# Reshaping a minibinder for a DUF4393 protein

The target is a DUF4393 domain-containing protein from Rhodocyclaceae.

Target sequence: MTTPQDATALEKVAGSLTAQTIATTITALASGPLTAMLPILTNALASQRQKQRVEAYLLEVSHILESHEQTLRDLSDAQYKLINEAILASLQTTQAEKLALLRNAVCHSLNMSDVDPQEATLLSRIIRDISVEEAMFVVQNFSYDGVLIAEGPMGEKNVLPVPPKSRDALLVSGLLSLGVLTSGQPTIGQILRFSGIVGKLIVLLRGYDA

Starting binder: MSKWLRRLKNSYDTLEIFYDNTMAMIEELEESGSDSPEDQEALEFLKDLAAFSEGGLELLEEWIEKVEAEEA

The predicted pose of the binder on its target:
């Protein structure tokens, strides 16, 4: 898959290792004077058209973490990983809606002390790779017992039918690949169920503007 | 040592290696003498990363000293 034209210069030169180093530096300095360094970082990471959006995002993240300095110091390794991964993912997108989801993930990670290391690894991979449309599909439909690729209802209550040729079927396929949806029993595969991790994923992604 | 101090020191060490690698790439590209638009764009990007890394190391050093004093 080719990288979009708005891909950050970071993606072009150094790949994920450079982004990881920058993300951990941002997290470490967030309770301090990170703001002075934002113009330099934003120039390196964003096209001029997207520069203001990325800078506003990083400033907002800095304010969130600075206002929670003591919580930041006491985070579990799992929570710290989630914050680092959300910031890392934000360095790899200029899409406003994805940045908003990742800001939400930073904010909500501060309060998710019940996340264990295995869950943090899974959630981190999901938030990195999930598209805005996939995230919205989950937020909008997690109350269903499951999802079924079908032209219409198949007599199952509280199961969302998704037509096979629809755009939503592509989202379902992507969510299955991410492990957000699962087929359940190996021998059936008709109804796709939301993984046990989805509750924590929703907590991470849900907007505080609601 | 607290988790926070360990995290700060780990960040410092990682950023120091990154800074050194970035400076080496700058030196190699400058020694090449290339004026191609791609190489000039890459050089500008690397210099921005080096400036960020240098500033980050200075701030991390100050924070680490402060936290060490607080935990002494």

All structures here are computed, and every verdict on binding is a prediction drawn from them rather than a measurement.

## Arg7 and the second helix

The first mutant combines Arg7→Lys and Leu59→Val, and the pair is predicted to be strongly unfavorable for binding. In the starting design, our reference for now, Arg7 on the binder's first helix hydrogen-bonds to the backbone of the target's Leu75 and Ser76, forms a salt bridge with Asp77 and rests against Tyr80. Leu59, on the second helix, meets the target's Leu29, Pro33 and Met37.

The mutant cannot be placed on the target with confidence, so explanations are tentative. Lysine keeps the charge but lacks arginine's flat fan of hydrogen-bond donors, while valine has less reach than leucine. Either could matter.

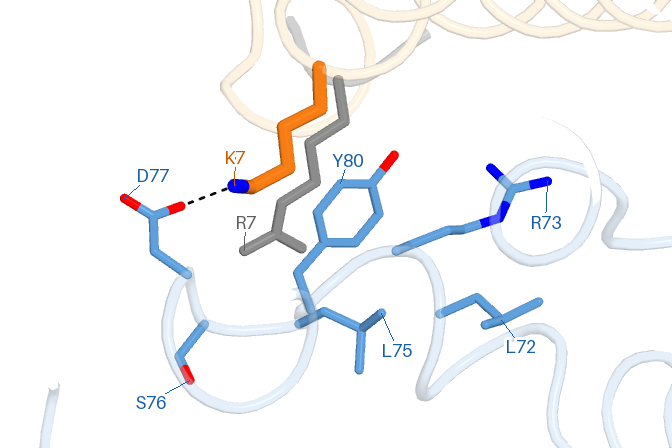
Arg7→Lys beside the target's Leu75, Ser76, Asp77 and Tyr80, with the old side chain in gray, the new one in orange and target residues in blue. The close-ups each come from a single predicted structure, whose polar contacts are dashed; the description keeps to bonds found in a majority of the models.

The Lys3→Tyr and Phe45→Met swaps sharply reduce predicted affinity. The binder's Lys3 only grazes the target's Leu75, Ser76 and Asp77, whereas Phe45 lies against Leu10, Val13 and Ala44. Again, no reliable pose emerges. A flexible methionine may cover that nonpolar patch less well than a broad ring, though the tyrosine could also be responsible. The reference stays.

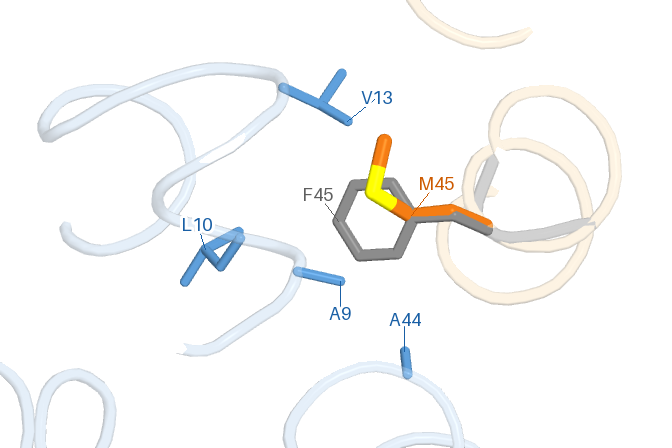
Phe45→Met, with the mutant laid onto the earlier design's pose, near the target's Ala9, Leu10, Val13 and Ala44.

## Facing the target's threonines and Met37

Following Phe18→Gln and Gly55→Lys, the binder is expected to hold the target more tightly. Its Gln18 touches the target's Thr18 and Thr21, just as the phenylalanine did, and a polar amide is a plausible match for these hydroxyl-bearing neighbors. Gly55 scarcely reached the target's Met37, but Lys55 lies against both Met37 and Ile40. Lysine's hydrocarbon stem can serve as packing surface, and it also suits a helix better than glycine does.

Elsewhere, the binder's Trp4, Leu15 and Leu49 pick up the target's Tyr80, Thr21 and Ile22, respectively. Both swaps go into the new reference.

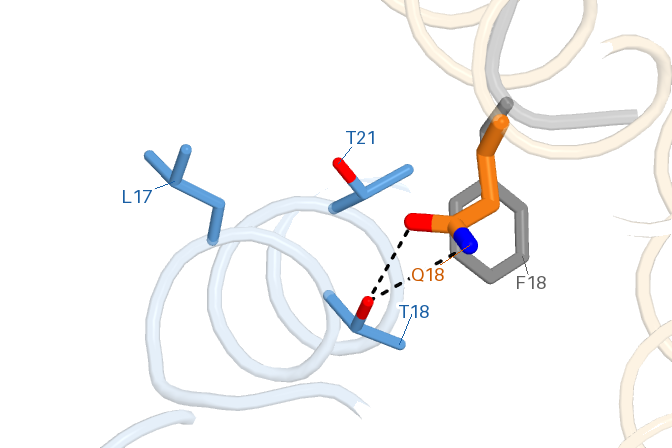
Phe18→Gln next to the target's Leu17, Thr18 and Thr21.

For Leu15→Met with Lys55→His, the computed result is a loss of binding relative to the reference. The binder's Met15 keeps the target's Thr21 and adds Thr25, but His55 holds only Ile40, letting go of Met37. The binder's Trp4 also loses Tyr80, and Phe45 loses Ala9 and Leu10. A new hydrogen bond from Gln18 to the target's Thr18 backbone apparently does not compensate. Histidine's compact polar ring may fit beside Met37 less well than an aliphatic chain. Neither swap is kept.

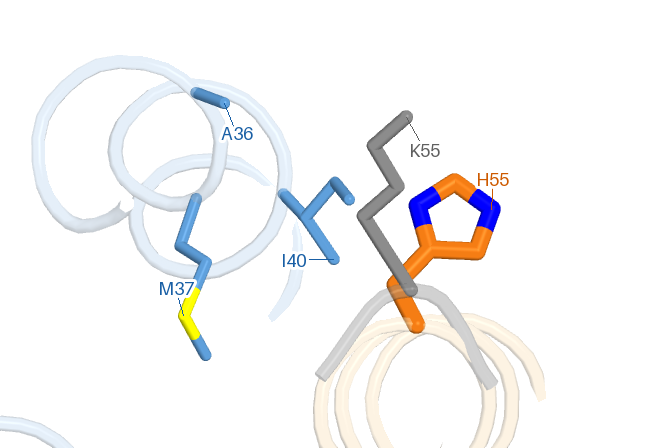
Lys55→His beside the target's Ala36, Met37 and Ile40.

## The binder's tail and the target's Arg73

Leu59→Asn with Glu70→Arg is, by prediction, very unfavorable for binding. The model finds no trustworthy pose, but the old contacts suggest two problems. Asparagine brings a polar group to the position facing the target's nonpolar Leu29, Pro33 and Met37. Meanwhile, the binder's Glu70 had a salt bridge with the target's Arg73, and arginine there would set positive against positive. The reference is unchanged.

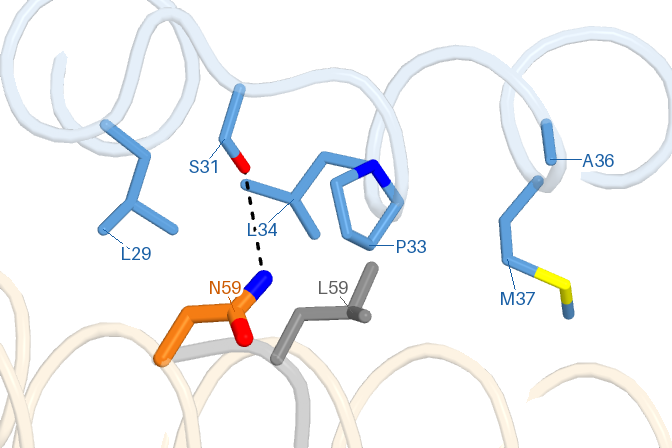
Leu59→Asn among the target's Leu29, Pro33, Ala36 and Met37.

The Leu8→Ile and Glu70→Phe swaps lower modeled affinity. The binder's Phe70 can lean on the target's Arg73, but it cannot supply a salt bridge. Ile8, branched closer to its backbone than leucine, now only brushes the target's Ala28. The binder's Trp4 loses Ala28 too, Lys3 loses its hydrogen bond to the Leu75 backbone, and Leu49 leaves Ile22. Although Trp63 gains a hydrogen bond to the target's Ala28 backbone, the overall picture suggests a looser grip, and both swaps are dropped.

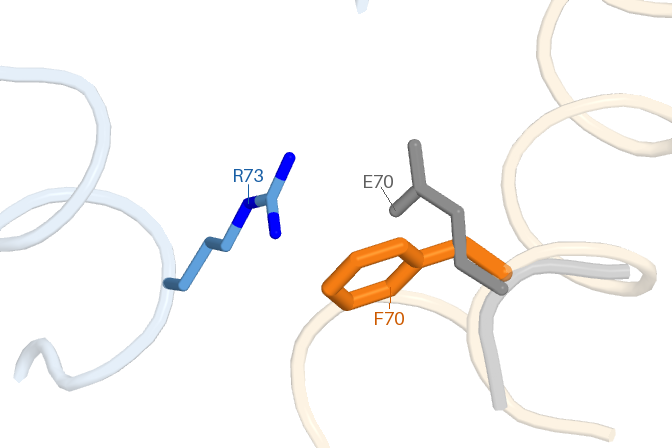
Glu70→Phe alongside the target's Arg73.

## Along the second helix

After Phe52→Tyr and Val67→Ile, the binder is predicted to bind far less tightly. Its Phe52 sits among the target's Ile22, Thr25, Met37 and Leu41, a largely nonpolar surface. Tyr52 gives up Ile22 and reaches Thr21 and Ile40 instead, while position 67 hardly meets the target's Arg73 with either side chain.

Some contacts appear near the middle of the interface, but the binder's Trp4 comes away from the target's Ala28, Leu72 and Tyr80. Perhaps accommodating the added hydroxyl disturbs how the whole binder sits. The reference stands.

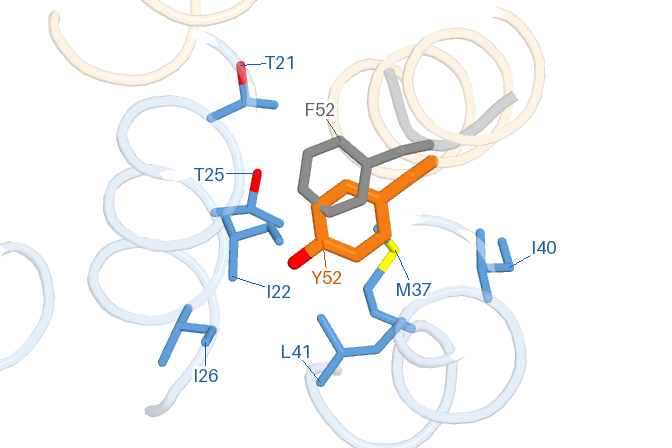
Phe52→Tyr surrounded by the target's Thr21, Ile22, Thr25, Met37, Ile40 and Leu41.

With Lys55→Leu and Trp63→Glu, predicted binding shows a gain over the reference. The binder's Leu55 keeps the target's Met37, though not Ile40, and offers it a wholly nonpolar side chain. Otherwise, the contacts do not explain the gain. Trp63 had rested on the target's Ser31, Gly32 and Pro33, whereas Glu63 sits near the similarly charged Glu69. The binder's Lys66 also approaches the positive Arg73, and Phe45 loses the target's Ala14. The pair is carried forward, with no way to divide the credit.

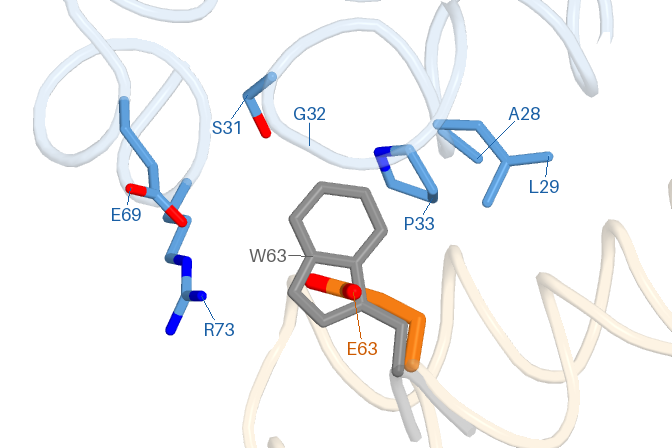
Trp63→Glu near the target's Ser31, Gly32, Pro33, Glu69 and Arg73.

Gln18→Ser with Phe52→Arg is computed to be heavily unfavorable for binding. The binder's short Ser18 only skims the target's Leu17, Thr18 and Thr21. Arg52 abandons all of the phenylalanine's partners and touches just Ile40, as might be expected of a charge facing a greasy surface. The binder's Leu49 and Leu55 also lose the target's Ile22 and Met37, respectively. Neither swap survives.

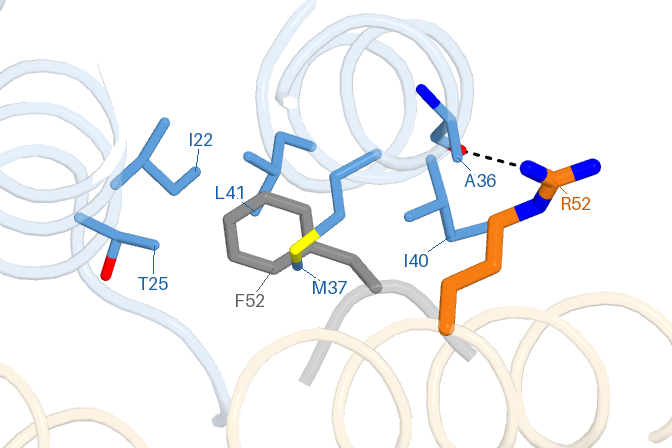
Phe52→Arg with the target's Ile22, Thr25, Met37, Ile40 and Leu41.

## Around the target's Ala28 and Leu29

The Arg7→Phe and Leu60→Glu swaps greatly reduce expected affinity, and the binder shifts on the target. Phe7 can make neither arginine's hydrogen bonds nor its salt bridge, and it settles against the target's Thr24, Thr27 and Ala28. The binder's Lys3 loses its bond to the Leu75 backbone as well. Glu60 still touches the target's Leu29, but now brings a charge to that nonpolar contact. Together with the lysine mutant, this hints that position 7 needs arginine in particular. The reference stays.

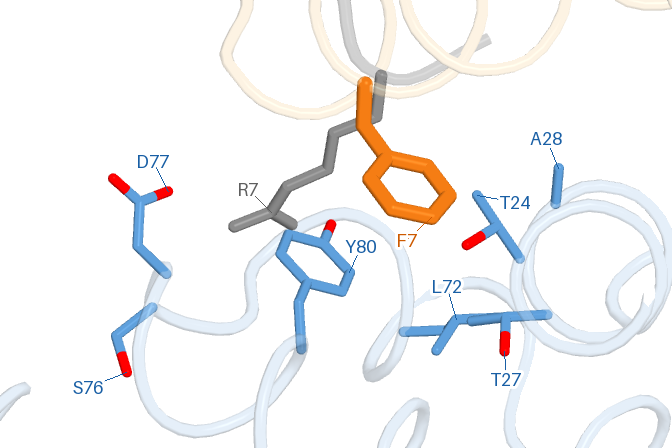
Arg7→Phe with the target's Thr24, Thr27, Ala28, Ser76, Asp77 and Tyr80.

## Between the target's Ile22 and Ala44

Following Asp48→Leu and Leu49→Phe, the binder is modeled to bind less tightly. Its Leu48 keeps the target's Ala44 and adds Asn43, Phe49 retains leucine's partners Thr18 and Ile22, and Gln18 gains Leu17. These contacts give no clear reason for the loss. Larger nonpolar side chains may simply fit less comfortably here, and both are set aside.

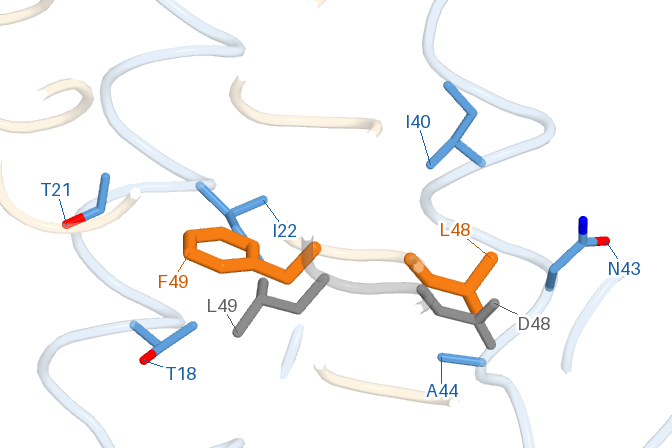
Leu49→Phe and Asp48→Leu facing the target's Thr18, Ile22, Asn43 and Ala44.

For Phe52→Ile with Leu59→Ile, the prediction is a large loss of binding relative to the reference. The binder's Ile59 keeps the target's Leu29, Pro33 and Met37. Ile52, however, retains only Leu41 of the ring's partners and picks up Ala44. The pose shifts, bringing the binder's Met25 onto the target's Leu10 and Val13 while Thr14 loses Thr21 and Leu49 loses Ile22. Being hydrophobic seems insufficient at position 52, where the ring's shape probably matters too. The reference holds.

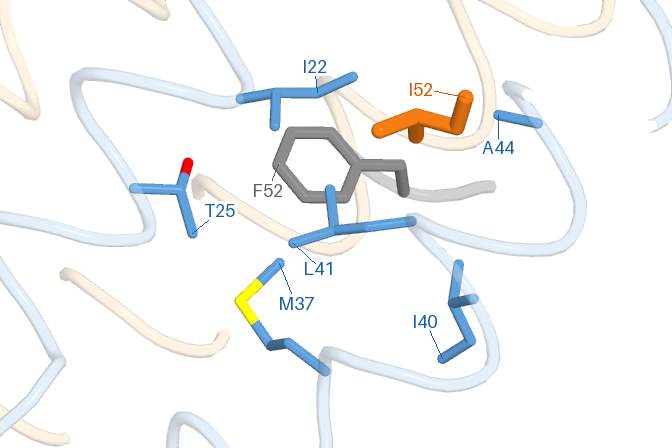
Phe52→Ile among the target's Ile22, Thr25, Met37, Leu41 and Ala44.

Asp48→Ser with Ser53→Met is predicted to be favorable for binding. The binder's Ser48 keeps the contact with the target's Ala44 while shedding a charge. Ser53 had no consistent partner, but the longer Met53 reaches the target's Ile22, plausibly extending the nonpolar contact beside Phe52. The binder's Gln18 also gains Leu17 and a hydrogen bond to the target's Thr18, and Leu49 meets Leu10. Both swaps join the reference.

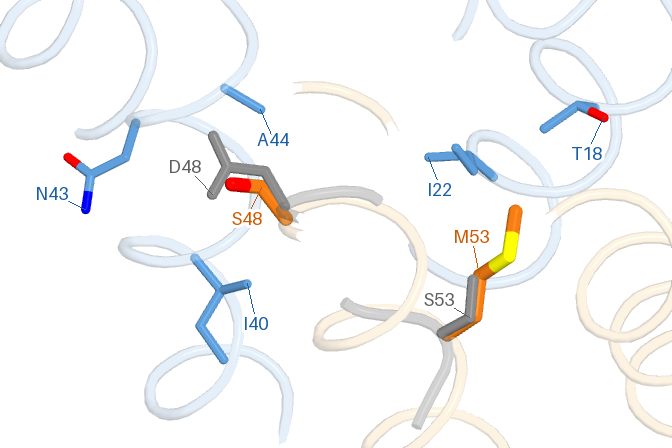
Asp48→Ser and Ser53→Met near the target's Thr18, Ile22, Ile40 and Ala44.

## The flanks and center of the interface

The Leu60→Val and Glu70→Leu swaps cut computed affinity steeply. The binder's Val60 still touches the target's Leu29, though with a smaller side chain. Leu70 loses the salt bridge to Arg73 and finds no lasting replacement. The binder's Trp4 leaves Tyr80, and Gln18 loses both its packing and its hydrogen bond with the target's Thr18. A new salt bridge from Arg6 to the target's Asp77 and added contacts with Thr24 apparently fall short. The swaps are not retained.

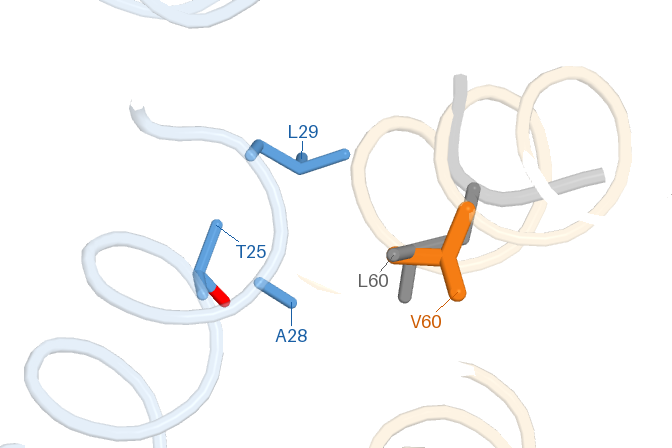
Leu60→Val beside the target's Thr25, Ala28 and Leu29.

After Met25→Glu and Phe52→Ala, the binder is expected to bind much less tightly. Its Met25 only grazed the target's Val13, and Glu25 makes no stable contact. Ala52 touches the target's Ile40 and Leu41, but a methyl group cannot span Ile22, Thr25 and Met37 as the ring did. The binder's Phe45 also loses Val13, and Leu49 loses Leu10. The missing ring is the likelier cause, and the reference remains.

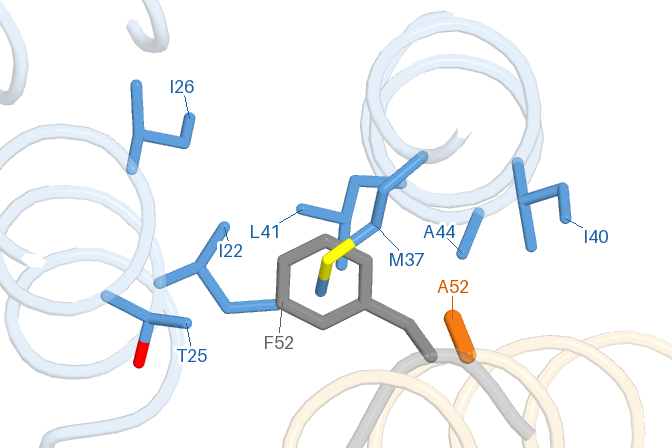
Phe52→Ala amid the target's Ile22, Thr25, Met37, Ile40 and Leu41.

## What this target wants

The best design carries Phe18→Gln, Asp48→Ser, Ser53→Met, Gly55→Leu (by way of lysine) and Trp63→Glu. Its predicted binding is far better than the starting design's, and its interface is modeled with confidence.

Final binder: MSKWLRRLKNSYDTLEIQYDNTMAMIEELEESGSDSPEDQEALEFLKSLAAFMELGLELLEEEIEKVEAEEA

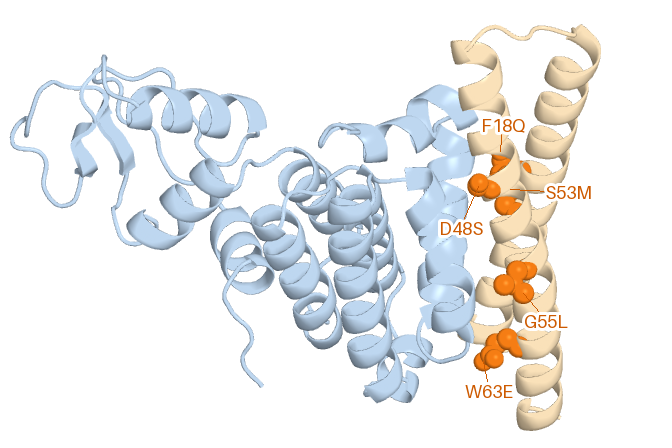
The final complex, with the target in pale blue, the binder in pale orange and side chains that differ from the start as orange spheres.

Every mutant changed two positions, so lessons about single residues are inferences. The predictions favor a nonpolar second helix centered on Phe52, which spans the target's Ile22, Thr25, Met37 and Leu41. All mutants replacing it, whether with tyrosine, arginine, isoleucine or alanine, fare far worse. Around it, the binder's Phe45 covers the patch near the target's Leu10 and Val13, Met53 reaches Ile22, Leu55 meets Met37, and Leu59 and Leu60 rest on Leu29. A small, uncharged serine suits position 48.

On the first helix, the predictions favor Arg7 for the target's Leu75 and Ser76 backbone and its Asp77, supported by Trp4 against Ala28, Leu72, Arg73 and Tyr80. Position 18 does well with glutamine, polar and long enough to bond with the target's Thr18. At the binder's tail, acids are favored: both Glu63 and Glu70 form salt bridges with the target's Arg73 in the final model, although Glu63 remains close to the target's Glu69.

The predictions argue against removing the acid at position 70, shortening or adding polarity to the leucines at 59 and 60, and enlarging positions 48 and 49 together. Above all, they favor leaving the plain aromatic ring at position 52 in place.